A binder to this site on the ribosomal protein L7Ae/L30e/S12e/Gadd45 domain-containing protein from Thermoprotei had to accommodate a largely helical surface that mixed aromatic, aliphatic and positively charged side chains. All structures and binding effects described here were computed predictions, not measurements.

Target sequence: MVRGMSWYVNYLANTLRRKYGVLGRVAARYVKAGFSVRVLKDVIVAQGKGMKYVITAAENPKEAVRLGSRVIEVAGKLGGVPVVALYGRARWGPIIGELRGIGVRVKLVRG

Starting antibody Fv: VH: EVQLVESGGGLVQPGGSLRLSCAASGFTSGNSLWTWVRQAPGKGLEWVSVITNVIIPDYADSVKGRFTISRHNSKNTLFLQMNSLRAEDTAVYYCARQDASSNRPVWGQGTTVTVSS VL: DIQMTQSPSSLSASVGDRVTITCRASQSIRNYLNWYQQKPGKAPKLLIFAASSLQTGAPSRFSGSGSGTDFTLTISSLQPEDFATYYCQQFNGGPPWTFGQGTKLEIK

This is the structural model for those sequences.
């Protein structure tokens, strides 16, 4: 069982937020949830709990579907489950069904 | 049972280079934080550098641009490449490692670097 | 950067004495503080982590207390093997993770 928040987990999370923008802020949530995290060019790879997730982050609805298509491609190459994190407080409702329809898991992340 | 062993220290002239290694045994976790800490003769301890498994290195200002920390993903081994060495870099260099499941770093026994004409 | 100031810089004491060493941080570090013991020619050895938690295998005569900016290491009854230099180190936030300048504990 992962022990509670340690200074090390906090340091990893804060470093990700500082150095990788929105993608880093999403990655930090996976680190705090106990995942082993790598940051690649435009995606995060999170491994843990018997799963491998390949995650990208959208800040607005206009880019979300394109990022969904991109993350499916990358997840196929890496052997993971594609995820789009919808970051922030945009109106996401209209595009959630579309993302799920193309085979992407959706995670809502308020900033 | 958990051990870190440093190697690669020695005598080098100013402006020279050395590469330090730190080999770990007894560790089992995937997430880890590795540091280098040094101690000049008769002086206190100074943090030098850190690397994590997200491969985001950081450095003390006194060594930034001259030292490069790295690790081998499939080996439990940490490296410190030291270039443009100066007399003030003379110290015993320790590695330390902490896994994400613990608040308790483990330290090696150190390797000595002497920078002298 | 967070400055760590130890007091005293050196201390002479007799076996059996109660010894107190302090460490002050220039800003709050909550409980993100370790205490180390270092003997000549040896690596630092962790005694206390998270300000007050005794490391496995460390003698029960060692205790740590404090939070925020003021921290104390106490040795309840000094033993011959306790003569060493003691360091605190903070881990608040990101690097640099600074050490106190050390407290040298000598036999009287």
């Amino acid at each position: 069982m992962v022990r509670g928040m340690s200074w090390y987990v906090n340091y990893l999370a804060n470093t990700l937020r500082r150095k990788y923008g929105v993608l880093g802020r999403v990655a930090a949530r996976y680190v705090k949830a106990g995942f082993s995290v790598r940051v690649l060019k435009d995606v995060i790879v999170a491994q843990g709990k018997g799963m491998k997730y390949v995650i990208t982050a959208a800040e607005n609805p206009k880019e979300a579907v394109r990022l969904g298509s991109r993350v499916i491609e990358v997840a196929g190459k890496l052997g993971g489950v594609p995820v789009v994190a919808l970051y922030g407080r945009a109106r996401w409702g209209p595009i959630i069904g579309e993302l799920r329809g193309i085979g992407v898991r959706v995670k809502l992340v308020r900033g | 049972e958990v051990q870190l062993v440093e190697s690669g220290g020695g005598l080098v002239q100013p402006g020279g280079s050395l590469r330090l290694s730190c080999a770990a045994s007894g560790f089992t976790s995937g997430n880890s934080l590795w540091t280098w800490v040094r101690q000049a003769p008769g002086k206190g301890l100074e943090w030098v550098s850190v690397i994590t498994n997200v491969i985001i290195p950081d450095y003390a200002d006194s060594v930034k641009g001259r030292f490069t920390i790295s690790r081998h993903n499939s080996k439990n081994t940490l490296f410190l490449q030291m270039n443009s060495l100066r007399a003030e870099d003379t110290a015993v260099y320790y590695c330390a490692r902490q896994d994400a499941s613990s608040n308790r770093p483990v330290w090696g026994q150190g390797t000595t670097v002497t920078v002298s004409s | 950067d967070i400055q760590m100031t130890q007091s005293p810089s050196s201390l002479s004491a007799s076996v059996g004495d109660r010894v107190t060493i302090t460490c002050r941080a220039s800003q709050s570090i909550r409980n993100y503080l370790n205490w180390y013991q270092q003997k000549p020619g040896k690596a630092p050895k962790l005694l206390i982590f998270a300000a007050s938690s005794l490391q496995t295998g460390a003698p029960s005569r060692f205790s740590g207390s404090g939070s925020g900016t003021d921290f104390t290491l106490t040795i309840s009854s000094l033993q011959p093997e306790d003569f060493a230099t003691y360091y605190c180190q903070q881990f608040n936030g990101g690097p640099p993770w600074t050490f106190g300048q050390g407290t040298k504990l000598e036999i009287k």

Numbering ran sequentially along each chain. Binder residues are marked VH or VL, and unmarked residues belong to the target. Initially, VH Leu33 and VL Trp97 lay against Trp7 and Tyr11, while CDR-H2 reached Leu12, Leu16, Lys19 and Val37. Each variant was built on, and compared with, the best design so far, called the template.

Leucine in place of VH Ile56, with isoleucine in place of VL Gly94, lowered predicted affinity. VH Ile56 had rested against Lys19, and VL Gly94 had grazed Tyr11. The variant could not be placed reliably on the target, so neither replacement could be singled out, and both were dropped.

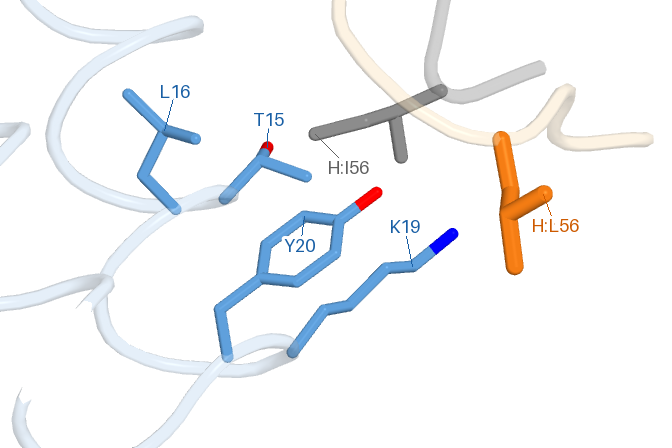
Leucine (orange) in place of VH Ile56 (gray), with target Thr15, Leu16, Lys19 and Tyr20 in blue. In every panel, a dashed line is a polar contact in that particular model; the discussion ignores those that don't recur across predictions.

Phenylalanine in place of VL Tyr32 gave essentially no change in predicted binding. The ring stayed against Trp7 but lost the hydroxyl group's hydrogen bond to Asn10, while VH Asn53 gained one to the Val37 backbone. The hydroxyl therefore appeared dispensable, although the template was retained.

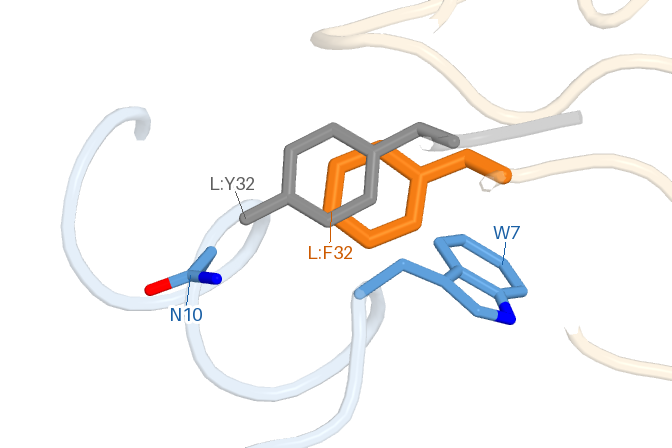
Phenylalanine in place of VL Tyr32, with Trp7 and Asn10.

For the variant with asparagine in place of VH Ser32 and tyrosine in place of VH Asp99, computed affinity was lower. The serine had made a backbone hydrogen bond to Tyr8, which the aspartate only brushed. Larger side chains may have crowded this tyrosine, but no dependable pose emerged to show it. Neither was kept.

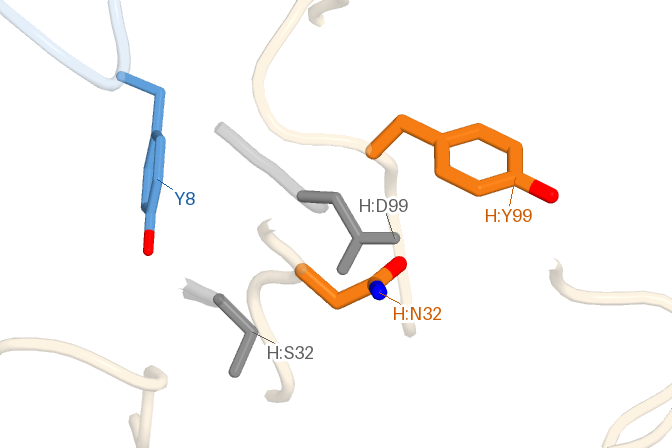
Asparagine in place of VH Ser32 and tyrosine in place of VH Asp99, with Tyr8.

Aspartate in place of VH Asn53, isoleucine in place of VH Val54 and leucine in place of VH Ile56 together raised predicted affinity. The valine had contacted Leu16 and Val37; the larger isoleucine also reached Leu12 and Val39 and made a backbone hydrogen bond to Tyr20. Neither VH Asp53 nor VH Leu56 held a steady contact, and VH Asn31 lost its bond to the Phe35 backbone. Fuller coverage of the aliphatic patch was a plausible, though not isolated, cause. This variant became the template, showing that VH Leu56 could be tolerated.

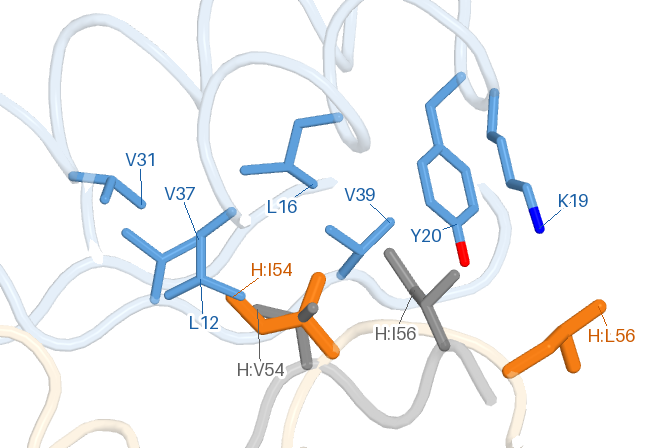
Isoleucine in place of VH Val54 and leucine in place of VH Ile56, with Leu12, Leu16, Lys19, Tyr20, Val37 and Val39.

Arginine in place of VH Ser101, with asparagine in place of VH Ser102, produced no appreciable change in modelled binding. Neither serine had engaged the target consistently, and afterwards only the arginine skimmed Gly34. These CDR-H3 side chains seemed peripheral, and the template stood.

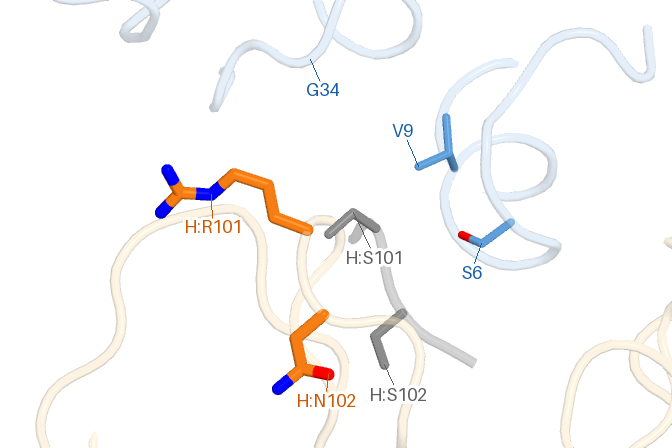
Arginine in place of VH Ser101 and asparagine in place of VH Ser102, with Ser6, Val9 and Gly34.

With isoleucine in place of VH Asn31, phenylalanine in place of VH Asn103 and aspartate in place of VL Gly93, predicted affinity was lower. The asparagines had hydrogen-bonded to the backbones of Val37 and Trp7, respectively, whereas their nonpolar successors simply lay against Tyr8 and Trp7. VL Asp93, like the glycine, made only glancing contact. The pose shifted, and VH Asp58 gained a salt bridge to Arg18, but backbone bonds from VH Ser32 and VH Ile54 disappeared. The lost hydrogen bonds may have outweighed the gains, and the variant was discarded.

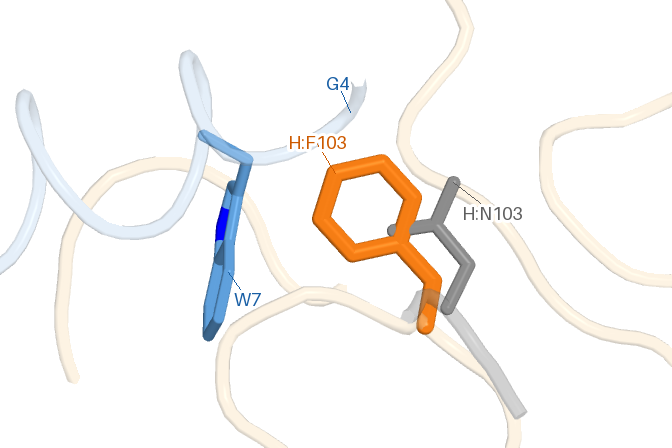
Phenylalanine in place of VH Asn103, with Gly4 and Trp7, the old binder overlaid on the new pose.

Proline in place of both VH Thr52 and VH Ile55, with lysine in place of VH Ser101, raised predicted affinity greatly. The threonine had contacted Leu12 alone, whereas VH Pro52 also met Tyr8 and Tyr11. VH Pro55 gave up the isoleucine's contacts with Tyr11, Leu12 and Thr15, and the lysine, like the serine, found no stable partner. In a shifted pose, VH Leu56 settled onto Thr15 and Leu16, and VH Asp53 made a backbone hydrogen bond to Tyr8, although bonds from VH positions 31, 32 and 54 were lost. Because proline restricts the backbone, CDR-H2 may have adopted a shape better matched to the helix. All three replacements entered the template.

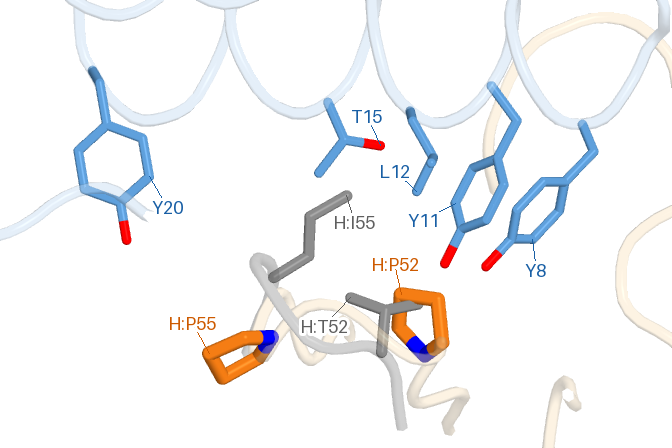
Proline in place of VH Thr52 and VH Ile55, with Tyr8, Tyr11, Leu12, Thr15 and Tyr20.

Phenylalanine in place of VH Pro52, glutamate in place of VH Ser102 and phenylalanine in place of VL Trp97 made a far worse predicted binder. The proline had sat against Tyr8, Tyr11 and Leu12, the tryptophan against Trp7 and Tyr11, and the serine against nothing consistently. No credible pose was obtained, leaving crowding at VH position 52 and reduced aromatic surface at VL position 97 as conjectures. None was adopted.

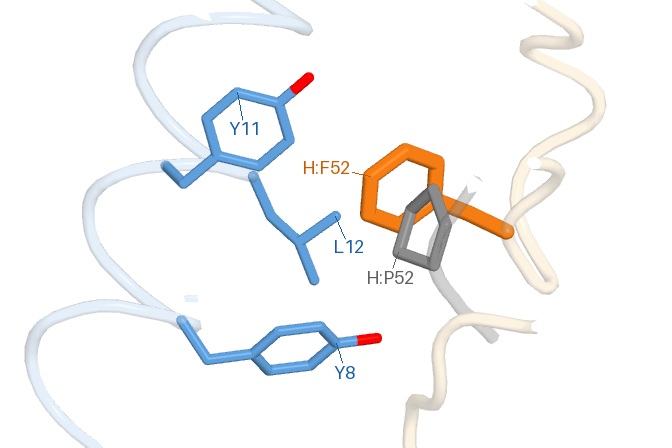
Phenylalanine in place of VH Pro52, with Tyr8, Tyr11 and Leu12.

For isoleucine in place of VH Leu56, leucine in place of VL Phe91 and arginine in place of VL Pro95, computed affinity was below that of the template. The isoleucine preserved contact with Thr15, Leu16 and Tyr20. However, VL Leu91 lost the phenylalanine's hold on Trp7, VL Arg95 traded packing against Tyr11 for a position near the like-charged Arg18, and VL Trp97 left both aromatic residues. Despite new VH contacts with Trp7 and Tyr8, the disruption of CDR-L3 probably dominated. The variant was set aside.

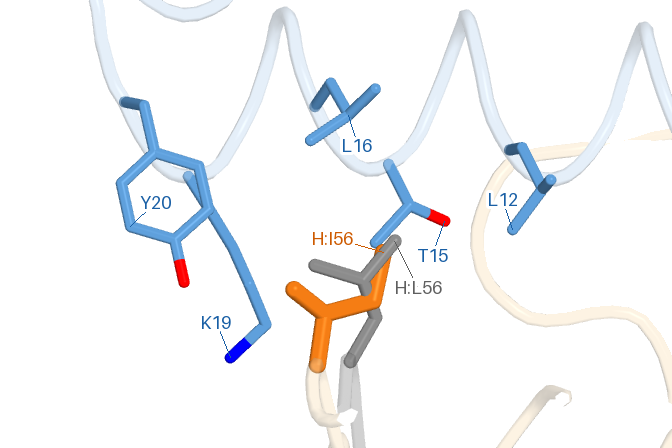
Isoleucine in place of VH Leu56, with Leu12, Thr15, Leu16, Lys19 and Tyr20.

Isoleucine in place of VH Leu33, with tyrosine in place of VH Asp58, reduced predicted affinity. The isoleucine still met Trp7, Tyr8 and Tyr11, but the aspartate's salt bridges to Arg18 and Lys19 gave way to marginal contact with Tyr11 and Arg18. The pose moved, restoring hydrogen bonds from VH Asn31 and VH Ser32 while drawing VH Pro52 off Tyr8 and Leu12. Loss of the charge pairing was the likelier cause, and the template was unchanged.

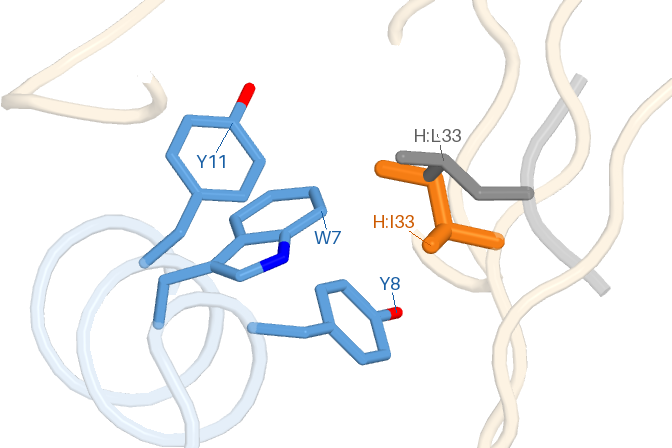
Isoleucine in place of VH Leu33, with Trp7, Tyr8 and Tyr11.

Arginine in place of VH Asn31 gave a better predicted binder. The asparagine no longer had a steady contact in this template, whereas the arginine lay against Tyr8, as suits a long cationic side chain beside an aromatic ring. VH Ser32 regained its backbone bond to Tyr8 and CDR-H3 added packing against Met5 and Trp7, while VH Ile54 left Val37 and VL Trp97 left Trp7. The arginine was carried forward.

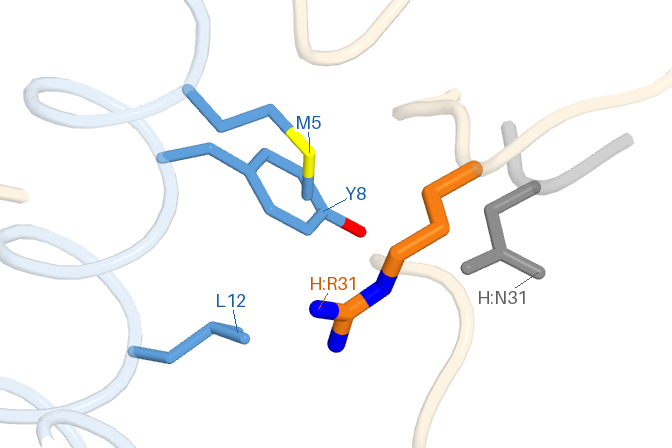
Arginine in place of VH Asn31, with Met5, Tyr8 and Leu12.

With leucine in place of VH Asp58, predicted affinity was far lower. The replacement removed the carboxylate that had paired with Arg18 and Lys19, and the complex could no longer be modelled with confidence. As a lone replacement, it gave direct evidence that this basic patch favored the acidic partner. The aspartate stayed.

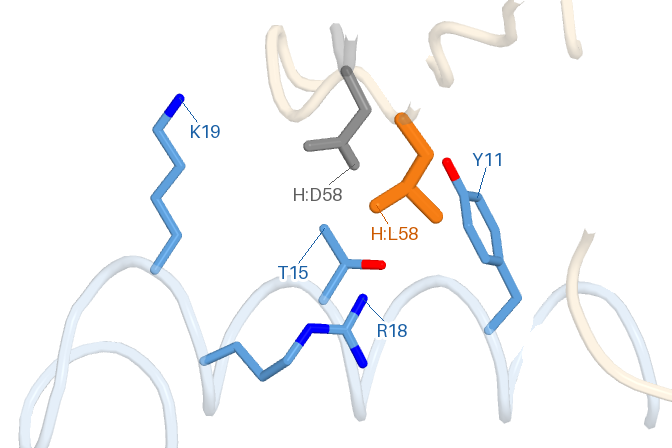
Leucine in place of VH Asp58, with Tyr11, Thr15, Arg18 and Lys19.

Asparagine in place of both VH Pro52 and VL Gly93 increased predicted affinity. VH Asn52 kept the proline's packing against Tyr8, Tyr11 and Leu12 and added a hydrogen bond to Tyr11. VL Asn93 made a backbone hydrogen bond to Asn14, which the glycine had only grazed. Nearby, CDR-H3 contacts with Trp7 rearranged and VL Phe49 reached Val2. Polar bonding added to existing packing probably helped, though the contributions were not separated. Both asparagines joined the template.

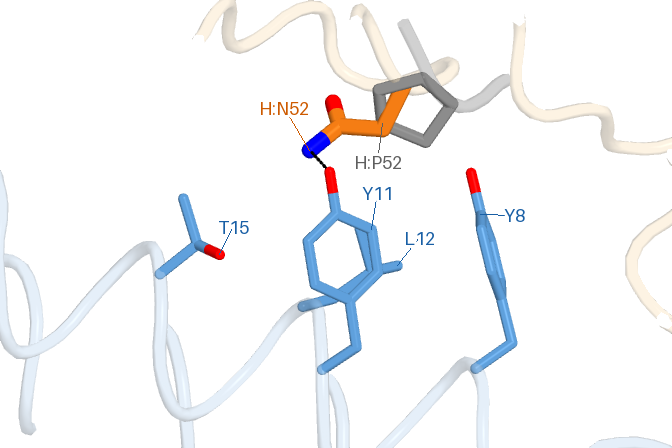
Asparagine in place of VH Pro52, with Tyr8, Tyr11, Leu12 and Thr15.

Lysine in place of VH Arg31 left modelled binding about the same. It also lay against Tyr8, and its added hydrogen bond to Ser36 brought no evident benefit. Either long, basic side chain appeared adequate, and arginine was retained.

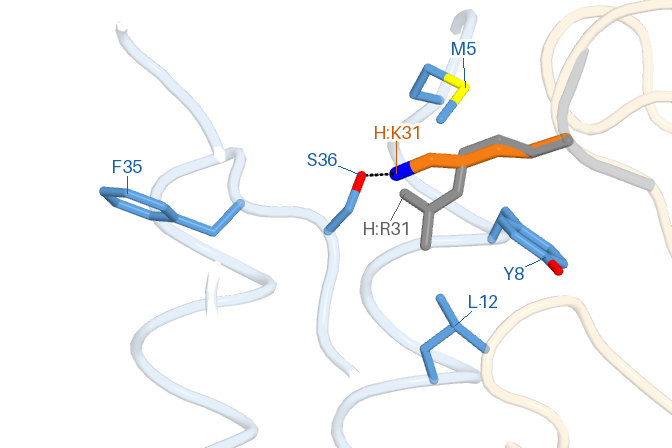
Lysine in place of VH Arg31, with Met5, Tyr8, Leu12, Phe35 and Ser36.

For tryptophan in place of VH Leu33, glutamate in place of VH Asp58 and isoleucine in place of VL Pro95, predicted affinity was much lower. The tryptophan kept Trp7 and Tyr8, but both it and the isoleucine lost their predecessors' contact with Tyr11. The longer glutamate paired with Arg18 but no longer with Lys19, and VH Leu56 left Leu16. Exposure of Tyr11 and incomplete charge pairing may both have contributed. The variant was rejected.

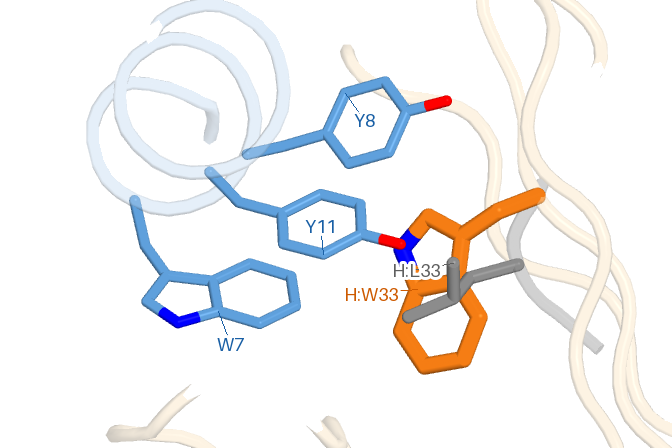
Tryptophan in place of VH Leu33, with Trp7, Tyr8 and Tyr11.

The best design overall carried VH Arg31, Asn52, Asp53, Ile54, Pro55, Leu56 and Lys101, together with VL Asn93. It had a confidently modelled interface and was predicted to bind far better than the starting antibody.

Final sequence: VH: EVQLVESGGGLVQPGGSLRLSCAASGFTSGRSLWTWVRQAPGKGLEWVSVINDIPLPDYADSVKGRFTISRHNSKNTLFLQMNSLRAEDTAVYYCARQDAKSNRPVWGQGTTVTVSS VL: DIQMTQSPSSLSASVGDRVTITCRASQSIRNYLNWYQQKPGKAPKLLIFAASSLQTGAPSRFSGSGSGTDFTLTISSLQPEDFATYYCQQFNNGPPWTFGQGTKLEIK

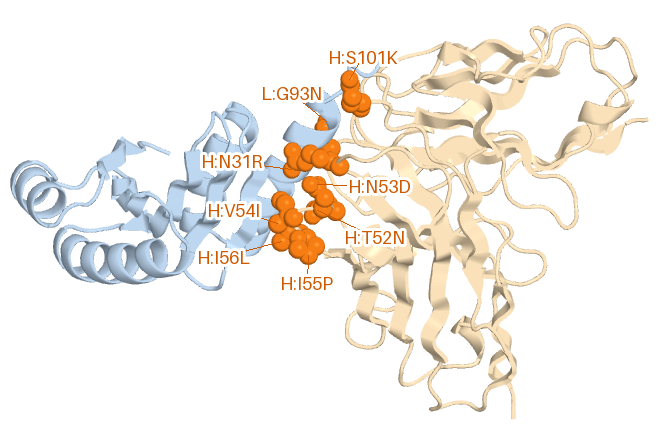
The final complex, with the target in pale blue, the binder in pale orange and side chains that differ from the start as orange spheres.

The predictions favored a binder that enclosed Trp7, Tyr8 and Tyr11, using aliphatic VH Leu33, compact VL Pro95 and aromatic side chains at VL positions 32, 91 and 97. Tyr8 was well served by arginine or lysine at VH position 31, and the best design placed asparagines at VH position 52 and VL position 93 for hydrogen bonds to Tyr11 and Asn14. Further along the helix, branched aliphatic residues at VH positions 54 and 56, flanking a proline, covered Leu12, Thr15, Leu16 and Tyr20, while Arg18 and Lys19 called for aspartate at VH position 58.

The clearest change to avoid was removal of that aspartate. On evidence from combined replacements only, the predictions also disfavored bulky aromatics at VH positions 33 and 52, smaller side chains at VL positions 91 and 97, and positive charge at VL position 95, close to Arg18.